# Designing a nanobody against a Thermoflavifilum response regulator

The target, a receiver domain-containing response regulator from Thermoflavifilum: MAQYPLKKIFLIDDDPIHQQIAVLMLQKAEVVKEVISFHEAQAALDYIRAHETEPEALPEVILLDLNMPVMDGWAFLDAFEQIRDGLLASVRIFIYTSSINYHDRLRAHQYPSVTGYLVKPLSREDIQRIADISHS

The starting nanobody: EVQLVESGGGLVQPGGSLRLSCAASGFTGPILMMAWFRQAPGKEREFVAESSRFWGPLYGASVVGRFTMSRDDSKNTVYLQMNSLRAEDTAVYYCAALTRIARRKTEMYWGQGTLVTVSS

Modelled complex:
């Protein structure tokens, strides 16, 4: 019997190498049954809006890069906060970025949906913290 | 009525230790982050340590390995254990707290500071 702490994670990151690394690490650690990758933040947002009443289509966790073209992670967070209701209120966002900027960490606190701030690459501790969401 | 009260500063010899405390009171919203900053004469304020709802303490590069931050939630108090002190650690140390005052609005509060002098 395959037991995963989490059923579904969305990974939103325009960098294909960062995507591949994160997917591999999550699969190797058996943290989640399914990872759905989005290379554009708007595509992820459109998918969420289209499925906002479908629990099986929605993620438990979103890993969100801050630096993306067209729609960056901050714009995604602004948009997500506007629609964060019903089933979406339980979605937990981890910022997953290369930025170590203290000002970015302070800004992240303004978003109630943000649960954590992870600096690339994922560590074993980061993966454990993501897995621990299943116990909350 | 929000107050952050630092204590524990003083004069210490190089290689010595001090423990700073910061007691928080009067907050009506959740405290999202507590941090220590320091400012030496003629220098900009420097990040020292933070503890937040995201996870355990983060440290500035100049103090990692020597300073340890801890929290006693029952007393709304954070501590900074400073070991292996050096002359360049001489500064006024400030406690800061970030709180949510509205859905998308946060505010940072600062203590008055406590002086740490590292000198023979």
């Amino acid at each position: 019997m395959a037991q995963y702490p989490l059923k579904k994670i969305f990974l939103i990151d325009d960098d294909p190498i960062h995507q591949q690394i994160a997917v591999l690490m999550l699969q190797k650690a058996e943290v989640v049954k399914e990872v759905i990758s989005f290379h554009e933040a708007q595509a992820a947002l459109d998918y969420i809006r289209a499925h906002e009443t479908e629990p099986e289509a929605l993620p438990e966790v979103i890993l969100l890069d801050l630096n993306m073209p067209v729609m960056d992670g901050w714009a995604f967070l602004d948009a997500f906060e506007q629609i964060r209701d019903g089933l979406l209120a339980s979605v937990r966002i981890f910022i997953y970025t290369s930025s170590i900027n203290y000002h970015d960490r302070l800004r992240a606190h303004q978003y109630p949906s943000v649960t954590g701030y992870l600096v690339k690459p994922l560590s074993r501790e980061d993966i454990q913290r993501i897995a621990d969401i299943s116990h909350s | 009525e929000v107050q952050l009260v630092e204590s524990g500063g003083g004069l210490v010899q190089p290689g010595g230790s001090l423990r700073l405390s910061c007691a928080a009171s009067g907050f009506t919203g959740p405290i999202l982050m507590m941090a220590w900053f320091r400012q030496a004469p003629g220098k900009e304020r420097e990040f020292v340590a933070e503890s937040s709802r995201f996870w355990g303490p983060l440290y500035g590069a100049s103090v990692v390995g020597r300073f340890t931050m801890s929290r006693d939630d029952s007393k709304n108090t954070v501590y900074l254990q400073m070991n292996s002190l050096r002359a360049e650690d001489t500064a006024v140390y400030y406690c800061a707290a970030l709180t949510r005052i509205a859905r998308r609005k946060t505010e940072m509060y600062w203590g008055q500071g406590t002086l740490v002098t590292v000198s023979s």

The site spans the target's helix from Y102 to Q110 and the loop and strand that follow, with D78, E81 and R129 nearby. The nanobody meets it with all three CDRs and with framework residues F37 and F47. Numbering runs sequentially along each chain and follows no antibody scheme.

All structures and effects on binding described here come from computation, not experiment. Each mutant carries one swap and is compared with the parent sequence, the best design up to that point.

## The charged contacts and their surroundings

R104K, in CDR3, is predicted to be damaging. The parent's arginine forms a salt bridge with target D78, hydrogen-bonds to the target's Q110 backbone and Y111, and lies against Y111. The lysine mutant cannot be placed reliably. Lysine keeps the charge, so the position probably also needs arginine's flat guanidinium group, which donates hydrogen bonds in several directions.

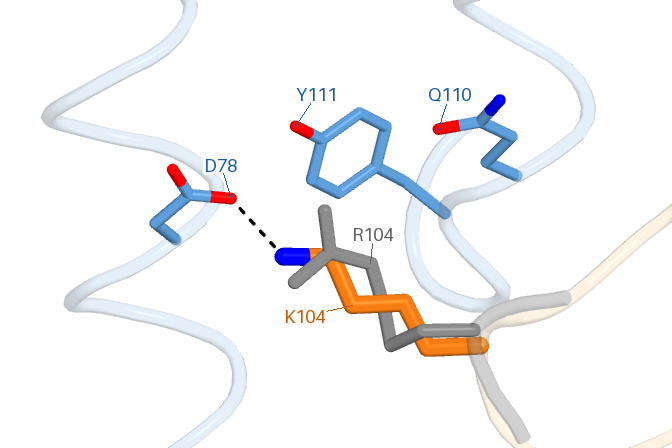
Binder swap R104K near target D78, Q110 and Y111, with the old side chain gray, the new one orange and target residues blue. Here and below, any dashes link polar atoms that lie close in one sampled model; only those that persist from model to model count as bonds in the text.

With E50Q, in CDR2, the modelled interaction gets much weaker. Binder E50 forms a salt bridge with target R105, and the mutant has no dependable pose. Glutamine has nearly the same shape as glutamate, which points to the negative charge as the important feature.

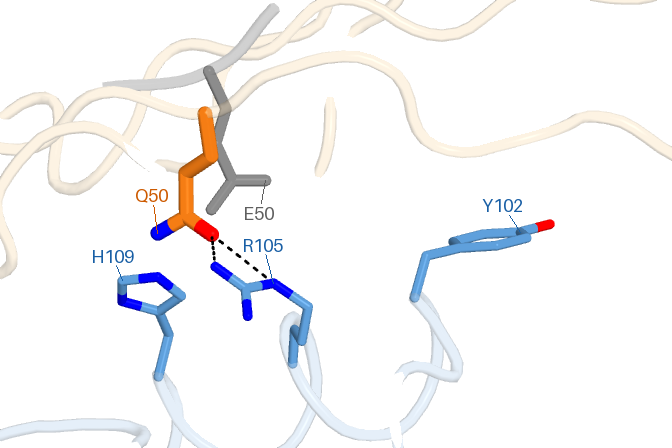
Binder swap E50Q beside target Y102, R105 and H109.

R103P, in CDR3, scores below the parent. The arginine pairs with target E81, whereas proline only grazes target Q110 and P112. Losing the salt bridge is a likely cost, and proline may also constrain the loop's backbone.

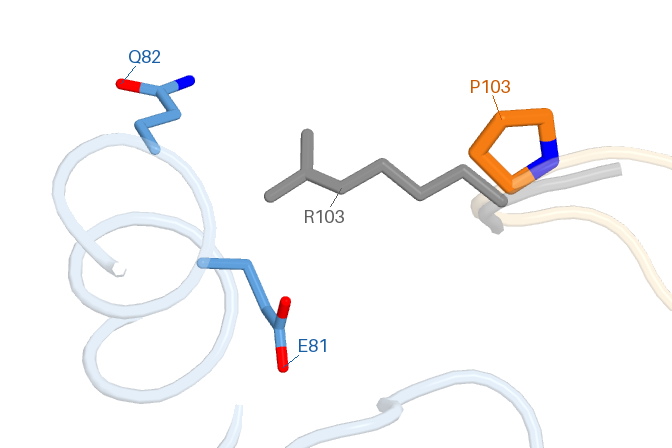
Binder swap R103P with target E81 and Q82.

A35Y, in CDR1, is computed to be strongly unfavorable. The alanine just brushes target Y102, and the tyrosine mutant yields no trustworthy complex. Binder M33, F37 and F47 already surround that target ring, so there is probably no room for another bulky side chain.

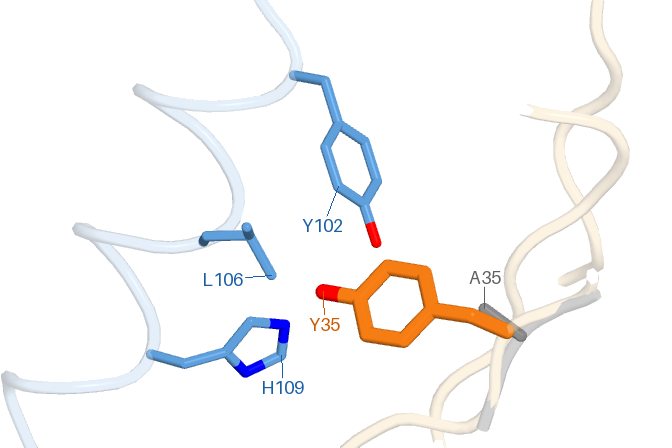
Binder swap A35Y, laid onto the earlier design's pose, near target Y102, L106 and H109.

E50Y scores far below the parent. No convincing pose replaces the one in which the glutamate pairs with target R105. Tyrosine can hydrogen-bond, but like glutamine it offers no negative charge, and it is bulkier too.

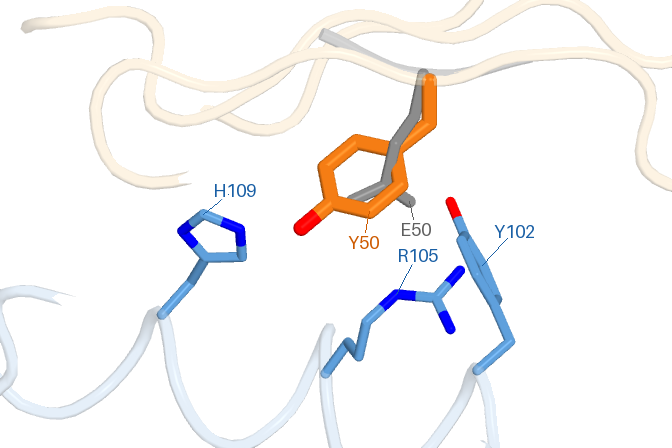
Binder swap E50Y, laid onto the earlier design's pose, near target Y102, R105 and H109.

E50R is predicted to be severely damaging, and its placement is again uncertain. In the parent's pose, it would put a positive charge opposite target R105. The neutral, aromatic and basic replacements all fare badly, consistent with a need for an acid here.

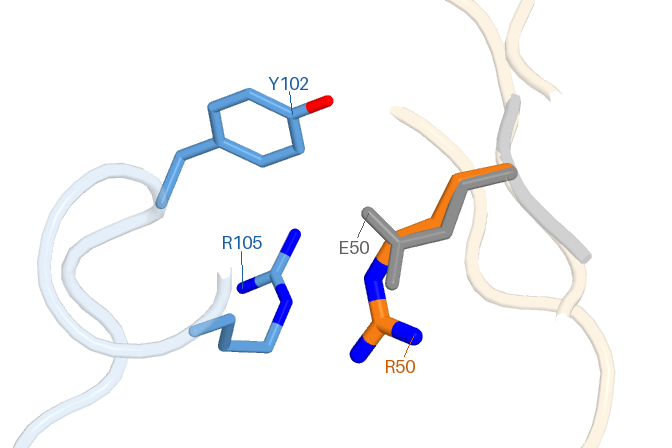
Binder swap E50R, laid onto the earlier design's pose, with target Y102 and R105.

## CDR3 along the end of the target helix

With L98I, the modelled interaction gets weaker. Binder L98 rests against target L106 and H109, while the isoleucine mutant has no well-defined pose. The two side chains are equally large and similarly hydrophobic, so shape is the likely issue: isoleucine branches closer to the backbone.

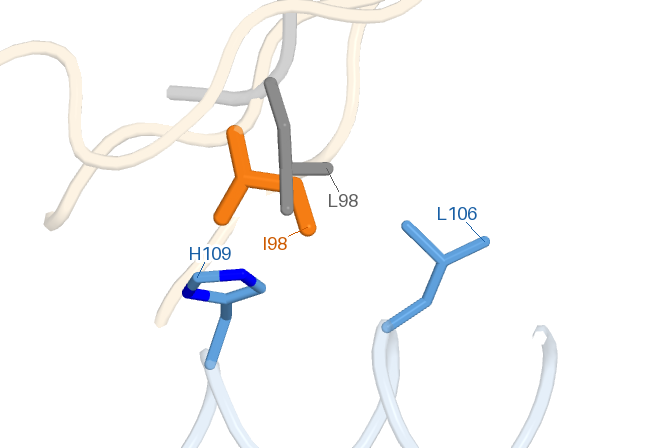
Binder swap L98I next to target L106 and H109.

R100L is computed to be unfavorable. The arginine hydrogen-bonds to the backbone of target H109, and the leucine mutant cannot be positioned with confidence. Carbonyls near the end of a helix often need outside donors, and leucine's side chain has none to offer.

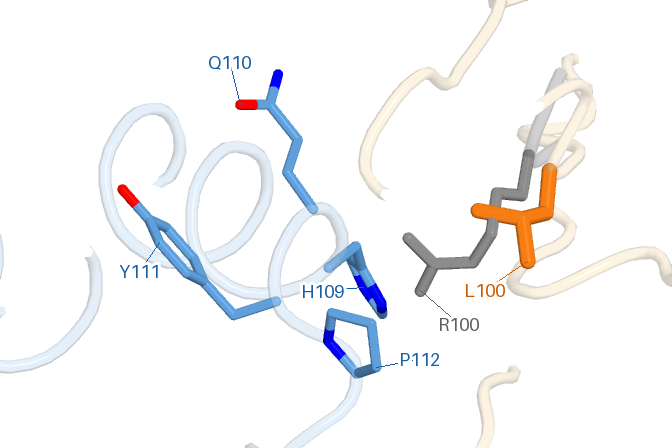
Binder swap R100L near target H109, Q110, Y111 and P112.

R104G scores below the parent. Glycine removes the whole side chain that engages target D78, Q110 and Y111, and no reliable arrangement emerges. Added loop flexibility may compound the loss.

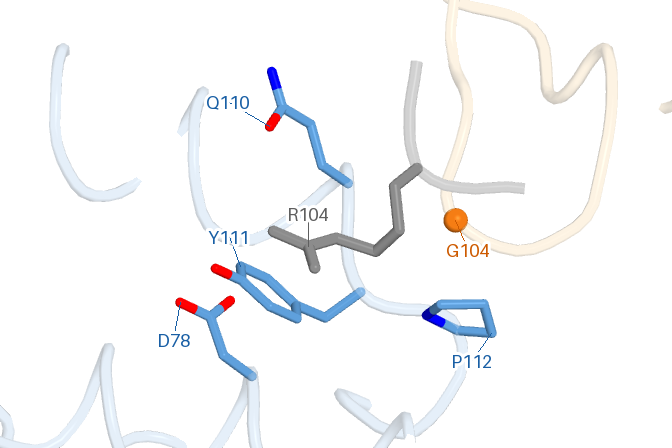
Binder swap R104G with target D78, Q110, Y111 and P112.

## CDR2 at the edge of the site

R53Y is predicted to be tolerated, ranking about level with the parent. The arginine hydrogen-bonds to the backbone of target V114. Tyrosine instead lies against target R129 and D132, bonding to R129 through its own backbone and also to D132.

Elsewhere, binder M33 and E50 gain contact with target H109, and E50 with target Y102, while binder F54 leaves target A108, H109 and V114. The gains and losses may simply cancel.

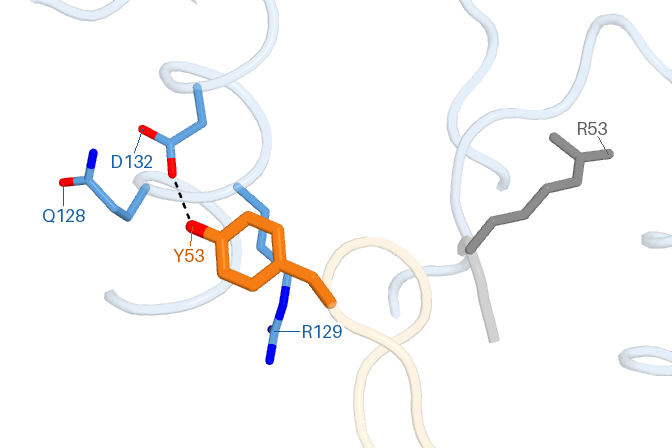
Binder swap R53Y near target Q128, R129 and D132, with the old binder laid onto the new pose.

R53N leaves the modelled interaction essentially unchanged. Asparagine gives up the bond to target V114 and makes no lasting contact of its own. Binder F54 loses the same partners as before, while binder M33 reaches target H109 and binder E50 adds contacts with target Y102 and R105. The arginine's hydrogen bond appears dispensable, so neither mutant displaces the starting design.

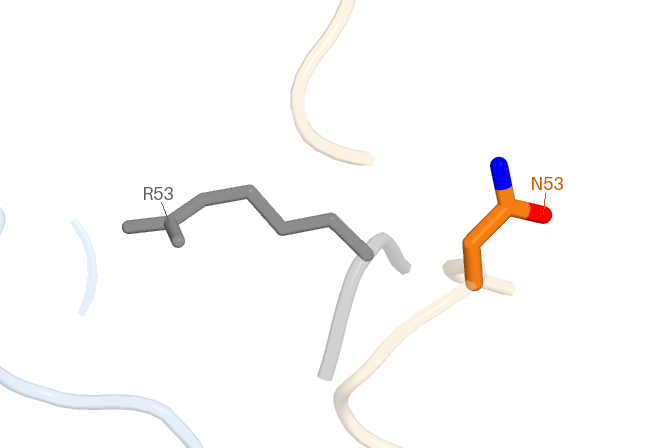
Binder swap R53N, with the old binder laid onto the new pose and no target residue close enough to draw.

## CDR3 against target L106 and Y111

L98F is computed to be highly unfavorable. Leucine's fit against target L106 and H109 gives way to an uncertain pose. A rigid aromatic ring is probably hard to accommodate in this space.

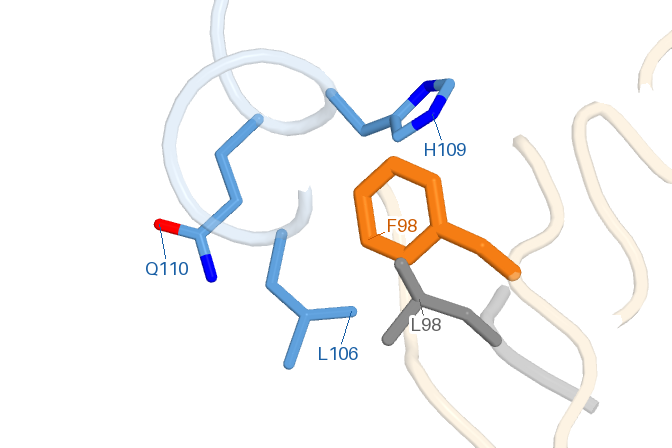
Binder swap L98F beside target L106, H109 and Q110.

With R104Y, the modelled interaction gets weaker, and the complex has no dependable structure. Tyrosine could in principle stack with target Y111, but it cannot replace the salt bridge to target D78. Together with the lysine and glycine mutants, this suggests that arginine's combination of charge, shape and hydrogen bonding matters.

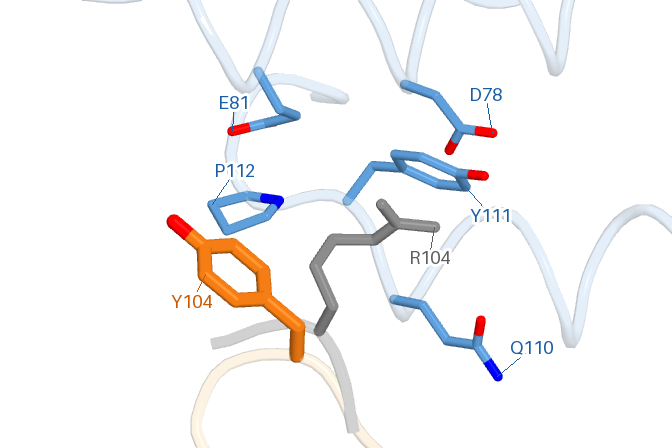
Binder swap R104Y among target D78, E81, Q110, Y111 and P112.

## CDR2 and the target strand

G56T is predicted to be strongly advantageous and becomes the new parent sequence. Glycine has no persistent contact with the target. With threonine, the binder's backbone hydrogen-bonds to target R105 and to the backbone of target Y117. The threonine also bonds to the target's V119 backbone and to D126, and nestles against V119.

Threonine suits an exposed strand edge: its branched side chain favors an extended backbone, and it offers a hydroxyl for polar partners and a methyl for nonpolar ones. Meanwhile, binder M33 and E50 gain contact with target H109, and binder F54 trades target A108, H109 and V114 for F94. Similar shifts bring no benefit in R53Y and R53N, so the threonine's own contacts are the likelier source of the gain.

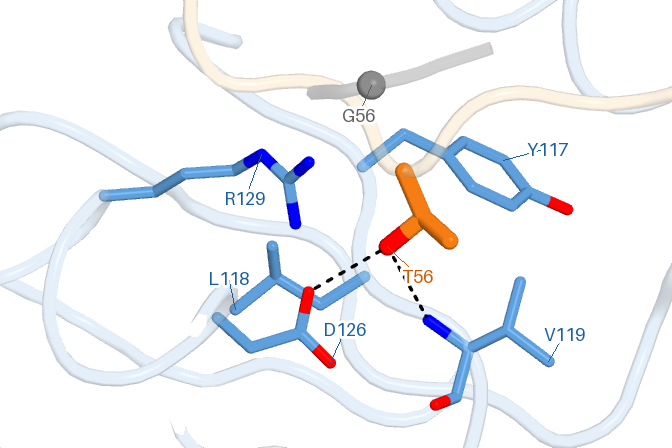
Binder swap G56T with target Y117, L118, V119, D126 and R129, the old binder laid onto the new pose.

## Around target H109 and the CDR2 rim

M33A, in CDR1, scores above the parent and is carried forward alongside T56. The methionine leans on target H109, which alanine scarcely reaches, and binder E50 now lies closely against target R105. The smaller residue may relieve crowding near that salt bridge, although the contacts alone do not establish this.

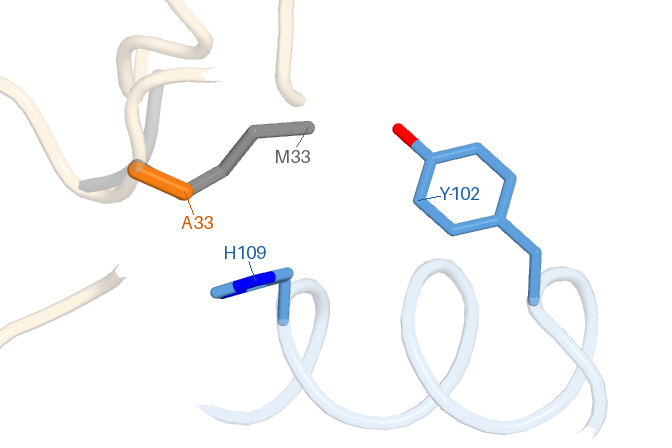
Binder swap M33A near target Y102 and H109.

S52V, in CDR2, is predicted to be tolerated, with no clear gain, and is not kept. Serine only skims target H109, whereas valine makes firm contact. However, binder E50 loses its packing against target R105, and binder W55 against target V114. The added bulk seems to trade one contact for others.

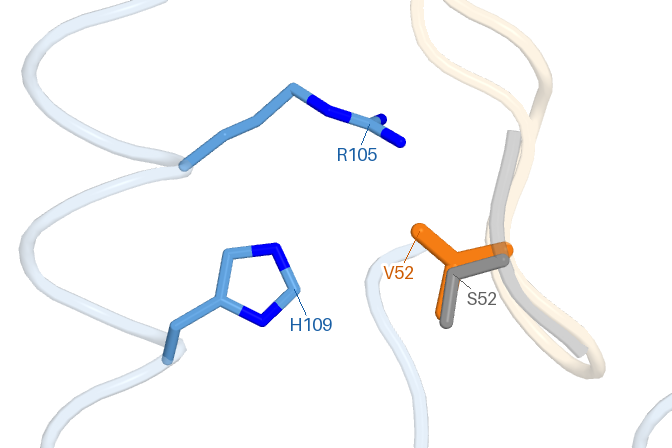
Binder swap S52V next to target R105 and H109.

R53L is computed to be unfavorable. In the current parent, the arginine makes only glancing contact with target T115, D132 and S136, and leucine retains just a light touch on T115. So small a change does not explain the outcome. This rim may prefer a polar group, which tyrosine and asparagine both have, though those swaps are made in an earlier parent.

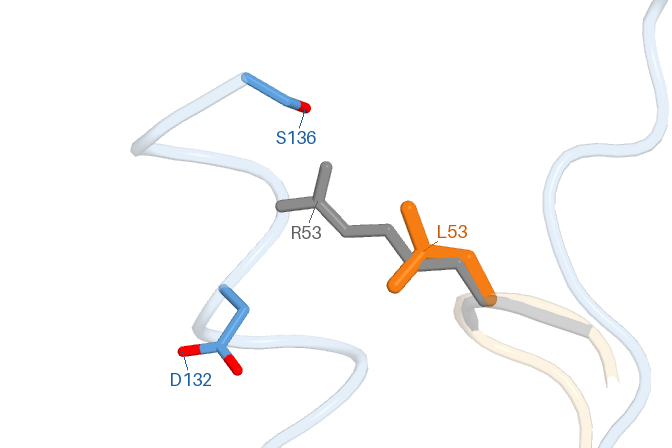
Binder swap R53L with target D132 and S136.

L98F, now in the parent carrying A33 and T56, scores below it. Here leucine contacts target H109, and phenylalanine reaches both L106 and H109. Binder E50 gains a hydrogen bond to target Y102, binder R104 meets target P112, and binder T106 bonds to the target's H109 backbone.

Against this, binder R100 loses its bond to the target's Q110 backbone, and binder T106 loses its hold on Q110. The larger ring seems to disturb the way CDR3 sits on the helix end, outweighing the extra packing.

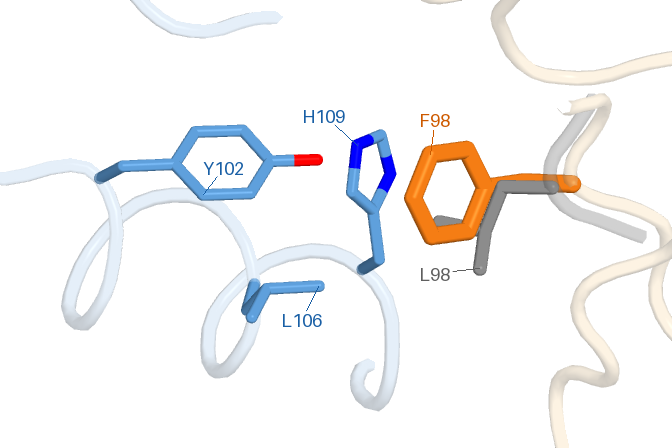
Binder swap L98F near target Y102, L106 and H109.

## The assembled interface

The best design combines G56T and M33A, scores far above the start and has a confidently predicted interface.

Its sequence: EVQLVESGGGLVQPGGSLRLSCAASGFTGPILAMAWFRQAPGKEREFVAESSRFWTPLYGASVVGRFTMSRDDSKNTVYLQMNSLRAEDTAVYYCAALTRIARRKTEMYWGQGTLVTVSS

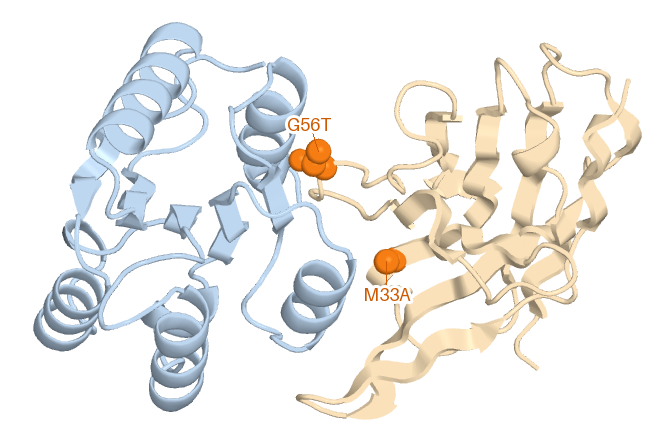
The whole final complex, with the target pale blue, the binder pale orange and the side chains that differ from the start as orange spheres.

The predictions favor a binder that matches this target's charges: glutamate at binder position 50 for target R105, and arginines at 103 and 104 for target E81 and D78. They also favor arginine at binder position 100, donating hydrogen bonds to the target backbone at H109 and Q110. The largest computed gain comes from threonine at 56, which joins the target strand at Y117 and V119 and reaches D126.

Nonpolar side chains complete the modelled interface. Binder F37, F47 and L58 gather around target Y102, binder F54 reaches target F94 and I133, and binder W55 spans the target's helix and strand. These positions are not varied, so their individual importance is untested.

Near target Y102 and H109, the predictions favor modest size, with alanine at binder positions 33 and 35 and leucine at 98. Position 53 appears more permissive, at least toward side chains with a polar group. The changes to avoid are removing the acid at 50, replacing the CDR3 arginines, putting leucine at 53 or isoleucine at 98, and forcing aromatic rings into 35 or 98.